Designing a minibinder against a bacterial thioredoxin family protein

The target was a thioredoxin family protein from bacteria.

Target sequence: MSLAVIKFSSEECGICHKMSFYDKKVAEELGLEFIDVKMQDTTAYRKYRKILLTQYPDKSEMGWPTYIICNSPEGEFQIVGEVKGGHPKGEFRSRLQEVLDSTGNQN

Starting binder sequence: QSALSRYNGSFKPFEAMLKFQDKVRAAGSRRARREILRFYMRQFREMGFSRRQARRMLRRVAAQ

The predicted pose of the binder on its target:
Amino acid sequence: MSLAVIKFSSEECGICHKMSFYDKKVAEELGLEFIDVKMQDTTAYRKYRKILLTQYPDKSEMGWPTYIICNSPEGEFQIVGEVKGGHPKGEFRSRLQEVLDSTGNQN
Amino acid sequence: QSALSRYNGSFKPFEAMLKFQDKVRAAGSRRARREILRFYMRQFREMGFSRRQARRMLRRVAAQ
Repeated sequence: MSLAVIKFSSEECGICHKMSFYDKKVAEELGLEFIDVKMQDTTAYRKYRKILLTQYPDKSEMGWPTYIICNSPEGEFQIVGEVKGGHPKGEFRSRLQEVLDSTGNQN
Repeated sequence: QSALSRYNGSFKPFEAMLKFQDKVRAAGSRRARREILRFYMRQFREMGFSRRQARRMLRRVAAQ
């Protein structure tokens, strides 16, 4: 049904901070729920870590930050896409839109 | 440079932080807690975090 964007980041990450000026707003403008998971927020990370580890099992590299797009983030989730790393606002919007378009093109 | 720029693309600090928190919560003495902090300071330094970054992160998590 509705999709969520889960941002995996750190309080000590400069690029993660720079993205925070627009990442939530852009996601919400596209109709996505936005969930911010910082490494230092272990309560939030424990809740969502299964999603991160599913996308990045052993040895896979994530970006700082990494955005994972899925449904049902607190239940039986299904990952539909990702945005790895930081991007200028316009490019970030375009990458999220590409994930949304691929999900809507199931026909 | 900061550890995040060197380790851009690694999830290992996330999992190490959980292990740190679990060990700190299970510590039975101030000495044990101090030894755990010292060990994880070294671990995060080996991952490339500066002393200041590692201390801030670990202290933030230990307070939760």

All structures and outcomes described here are predictions from a structural model, plausible but unconfirmed by measurement.

The first candidate was L37K, in the binder's second helix, where the leucine had no stable contact with the target. Predicted binding was unchanged. The lysine made no stable contact either, and the starting design remained the baseline.

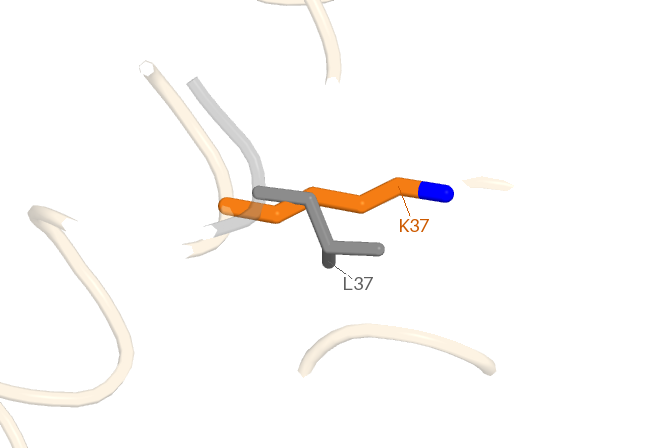
L37K has no target residue near enough to draw; close-ups show the old side chain in gray, the new in orange and target residues in blue. Dashes in these pictures mark polar contacts in a single prediction; the text counts only contacts that most of the models share.

Next came L4N + L18W. L4, in the binder's opening loop, rested on target W64, while L18, in the first helix, lay against target T42, Y45 and R46. Predicted affinity fell sharply, and the pair was dropped. The model could not place the binder reliably, and this candidate could not separate the two substitutions.

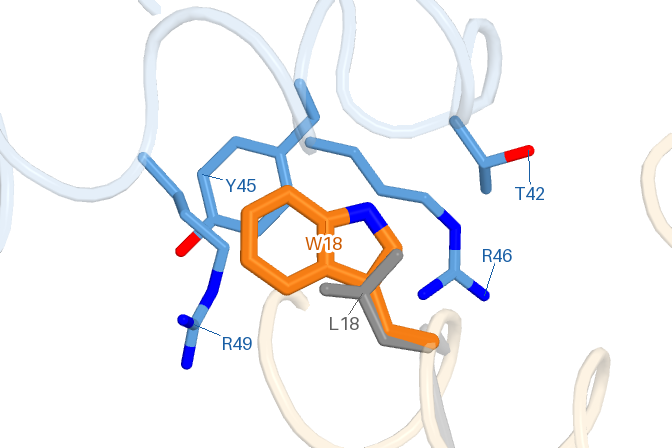
L18W, laid onto the earlier design's pose, with target T42, Y45, R46 and R49.

L4V + V24L again replaced the leucine on target W64, along with a first-helix valine that had no lasting target contact. Predicted binding improved, and the pair entered the baseline. V4 only grazed target C13, I15 and W64, and L24 stayed off the interface. These contacts did not explain the gain, and neither substitution could be credited alone.

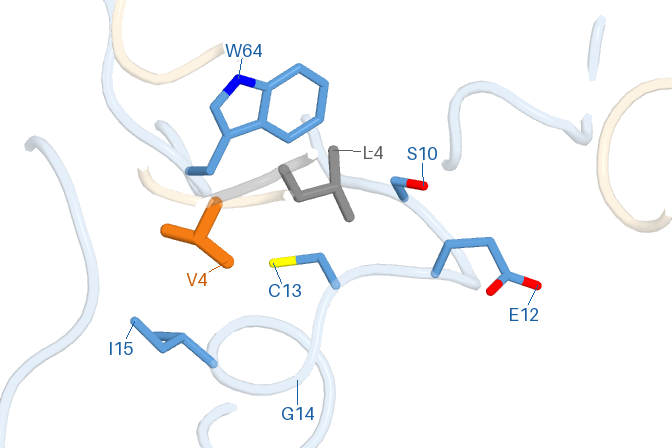
L4V near target C13, I15 and W64.

Q21M replaced a first-helix glutamine that lay against target T42 and hydrogen-bonded to T42 and R46. This candidate was predicted to bind worse and was set aside. Methionine kept the contact with T42 but neither hydrogen bond, while binder M57 and V61 lost contact with target Q40 and T42, respectively. The site probably rewarded glutamine's polar amide.

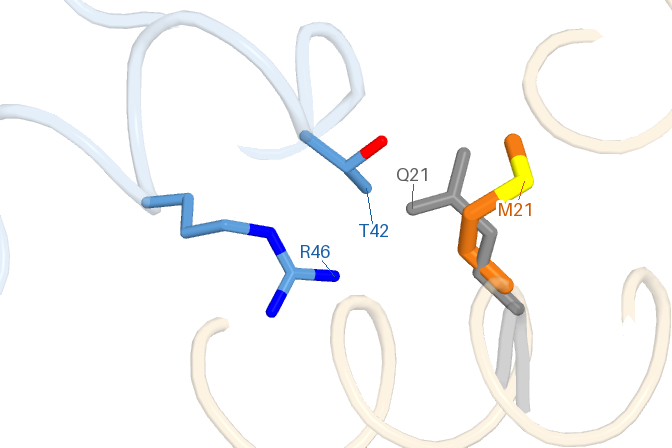
Q21M beside target T42 and R46.

In the same helix, E15V removed a glutamate that rested on target Y45, hydrogen-bonded to it and formed a salt bridge with target R49. The substitution was expected to hurt considerably and was not kept. Valine merely brushed Y45. Short and uncharged, it could replace neither polar interaction, which likely accounted for the loss.

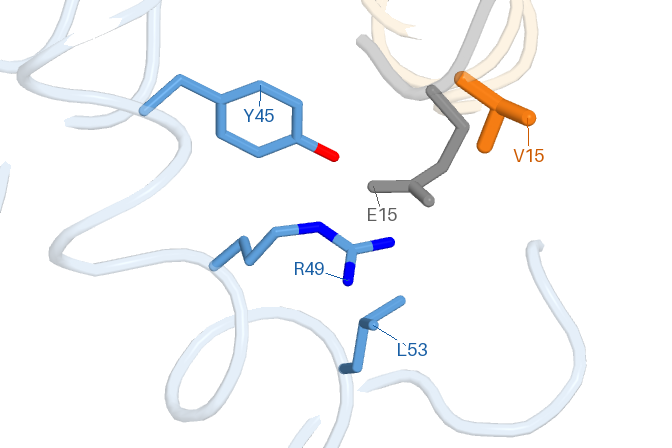
E15V with target Y45, R49 and L53.

F14M changed a first-helix phenylalanine nestled among target F8, S9, M39, Y45, L52 and W64, a largely hydrophobic pocket. Predicted affinity held level, so the baseline kept F14. Methionine touched only M39 and Y45, but binder F11 gained target M62, and binder P13 and F49 reached target W64. A long, flexible hydrophobic side chain apparently sufficed, perhaps helped by those other contacts.

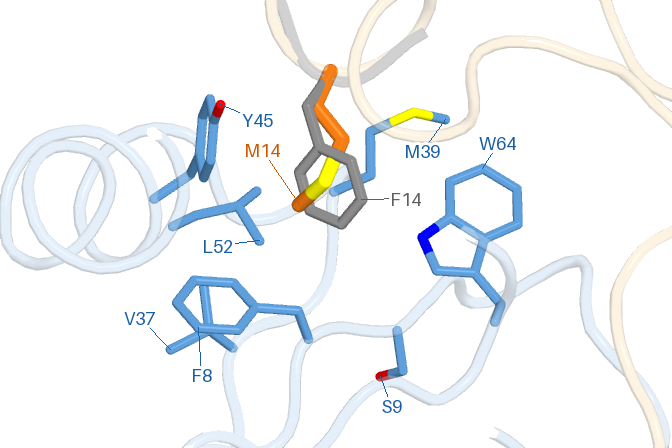
F14M among target F8, M39, Y45, L52 and W64.

F14V put valine in place of the same pocket-filling ring. Predicted binding was reduced, and F14 stayed. Valine reached target M39, Y45 and W64, but the binder shifted, losing a backbone hydrogen bond between its G9 and target M62. Valine was probably too short to fill the space that phenylalanine or methionine could.

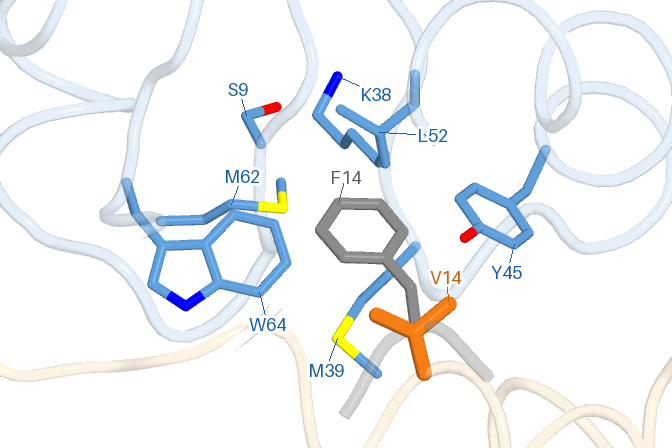
F14V near target M39, Y45, L52 and W64.

F11I altered a first-helix residue that leaned on target L53 and D58. It was predicted to improve binding and was carried forward. Isoleucine settled against target L52 and L53, and binder F14 gained contact with target M62. A compact, branched side chain may have fitted these leucines better than a broad ring.

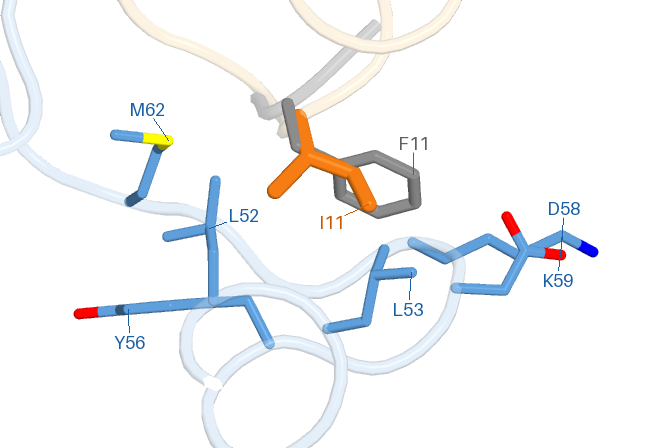
F11I beside target L52, L53 and D58.

L18W was then tested alone, replacing the leucine against target T42, Y45 and R46. Predicted binding was greatly reduced, and leucine was retained. No dependable binding arrangement emerged, suggesting that tryptophan was too bulky to lie against this target helix. It could also have accounted for the earlier loss with L4N + L18W, leaving the effect of L4N unknown.

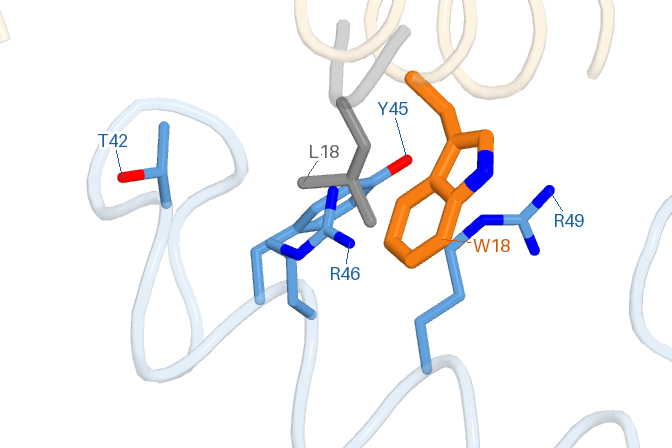
L18W with target T42, Y45, R46 and R49.

In the binder's third helix, M57G removed a side chain that touched target E12 and M39. The substitution was expected neither to help nor to hurt, and the baseline stood. Glycine made only glancing contact with target Q40, but binder F44 and F49 now met target M39, possibly compensating for the missing methionine.

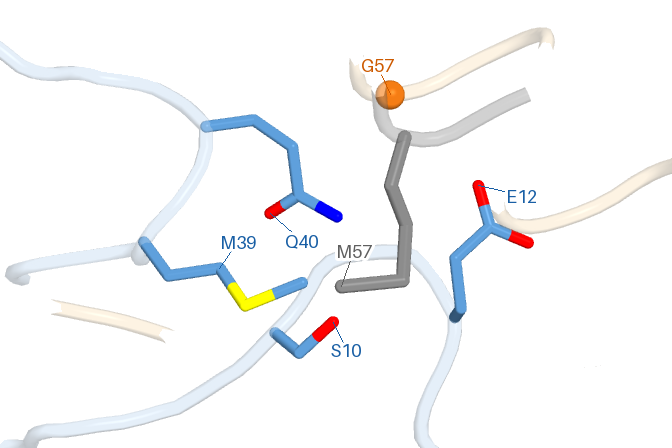
M57G near target E12, M39 and Q40.

E15K + V61L changed two binder helices at once. E15 touched target Y45 and L53, hydrogen-bonding to Y45 and pairing with R49, while V61, in the third helix, rested on target Q40 and T42. The candidate was predicted to bind far worse and was discarded. Its position on the target was uncertain. A positive lysine facing R49 was a likely cause, consistent with E15V, although V61L could have contributed.

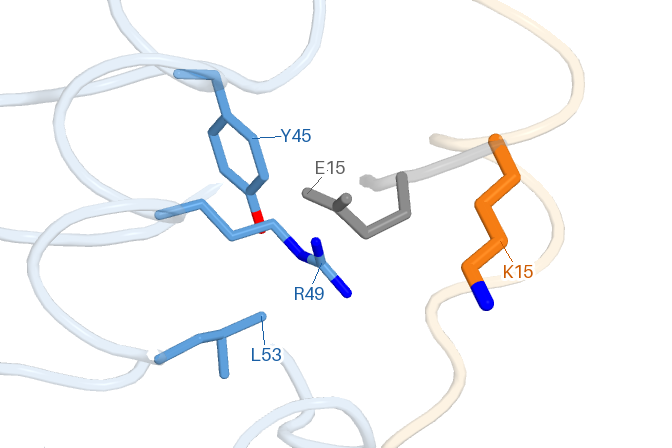
E15K with target Y45, R49 and L53.

F14N returned to the pocket, where the binder's phenylalanine now touched target F8, S9, M39, Y45, L52, M62 and W64. Predicted affinity fell steeply, so the baseline was kept. The model found no convincing placement for the binder. Asparagine is small and polar, and burying its amide among hydrophobic groups would probably cost hydrogen bonds to water with little in return.

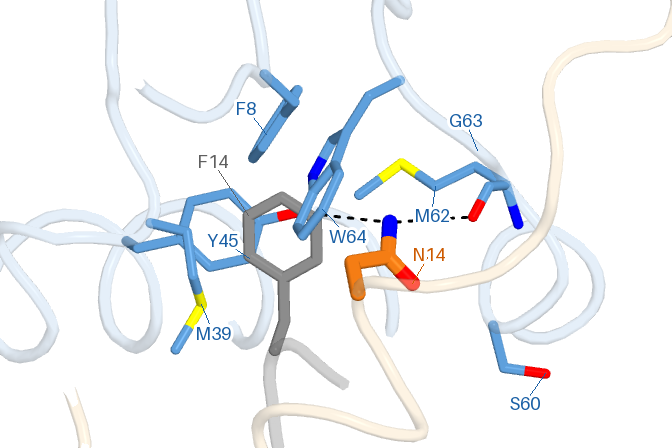
F14N among target F8, M39, Y45, M62 and W64.

R56Y replaced a third-helix arginine that lay against target E12 and formed a salt bridge with it. This was predicted to impair binding and was not adopted. Tyrosine still touched E12 and added a hydrogen bond to target E11, but a neutral hydroxyl seemed a poor exchange for a positive charge beside these acidic residues.

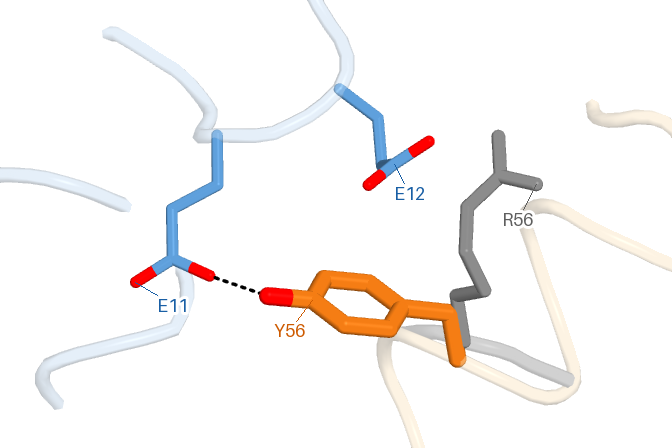
R56Y beside target E11 and E12.

G9M added a side chain in the binder's opening loop, where glycine only skimmed target S60, E61 and M62. Predicted affinity rose, and M9 joined the baseline. It lay along target M62, G63 and W64 and made a backbone-to-backbone hydrogen bond with M62, although binder F14 lost its own contact with M62. Methionine likely covered hydrophobic surface that glycine could not, while steadying the two loops against each other.

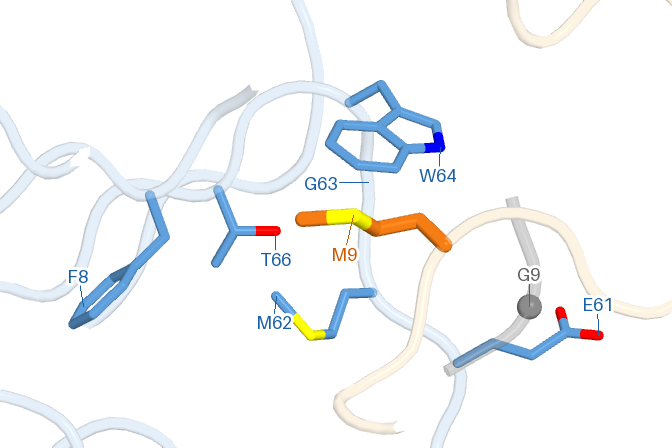
G9M along target M62, G63 and W64.

F44Y added a hydroxyl to a second-helix ring with no persistent target contact. Predicted binding was unchanged, and F44 remained. Tyrosine did not engage the target either, which probably explained the lack of effect.

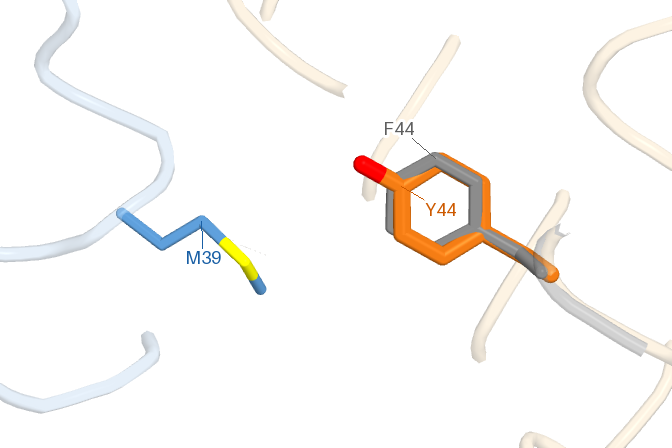
F44Y with target M39.

L37K + F44Y combined substitutions at two second-helix positions, neither in regular contact with the target. The candidate was predicted to bind about as well as the baseline, which stayed in place. Both new residues remained off the interface, and a contact gained between binder M57 and target Q40 brought no evident benefit.

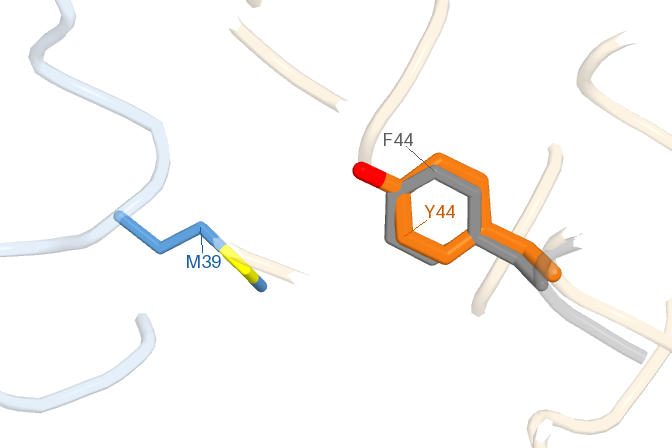
F44Y, from L37K + F44Y, with target M39.

F14P replaced the binder ring that now sat against target F8, M39, Y45 and L52. Predicted binding was much reduced, and the candidate was dropped. The binder shifted, leaving proline against target G63 and W64, and binder M9 lost its hydrogen bond to target M62 and its contacts with M62 and G63. Proline probably underfilled the pocket and, lacking a backbone NH, may also have distorted the helix.

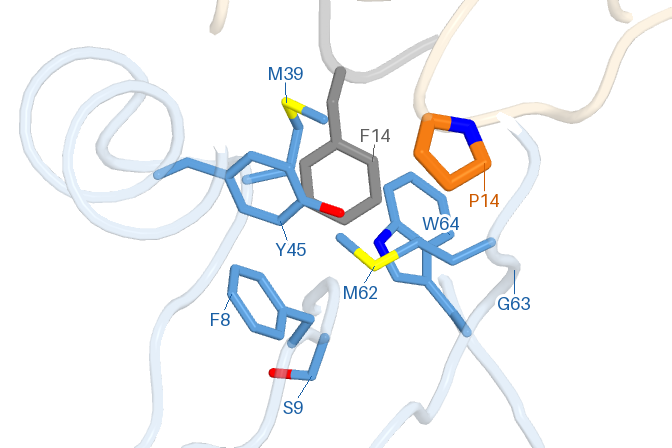
F14P near target F8, M39, Y45, G63 and W64.

The best design therefore carried L4V + G9M + F11I + V24L. It was predicted to bind far better than the starting design, with a confidently modelled interface.

Final binder sequence: QSAVSRYNMSIKPFEAMLKFQDKLRAAGSRRARREILRFYMRQFREMGFSRRQARRMLRRVAAQ

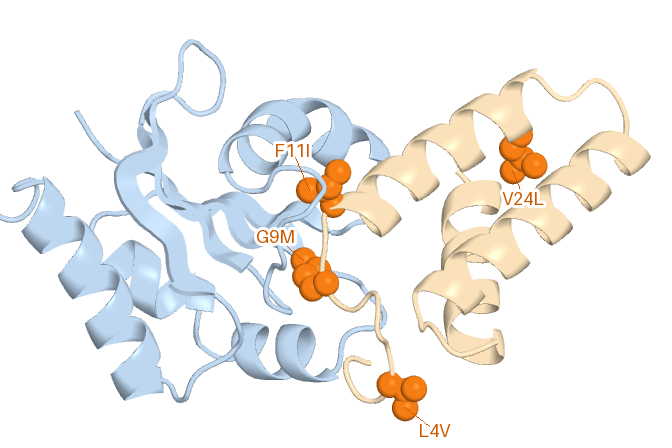
The final complex, with the target in pale blue, the binder in pale orange and side chains that differ from the start as orange spheres.

Overall, the predictions favored hydrophobic side chains matched to the space available. Binder position 14 needed a large one, phenylalanine or methionine, for the pocket around target M39 and Y45. Isoleucine at 11 suited target L52 and L53, leucine at 18 suited T42, Y45 and R46, and methionine at 9 suited the loop from M62 to W64. V4 and L24 were favored only as a pair, while binder positions 37, 44 and 57 tolerated the substitutions tried.

Around that core, the predictions favored polar partners: binder E15 for target Y45 and R49, binder Q21 for target T42 and R46, and binder R56 for target E12. They argued against small, polar or proline residues at 14, tryptophan at 18, and giving up the charge at 15 or 56 or the hydrogen bonds at 21.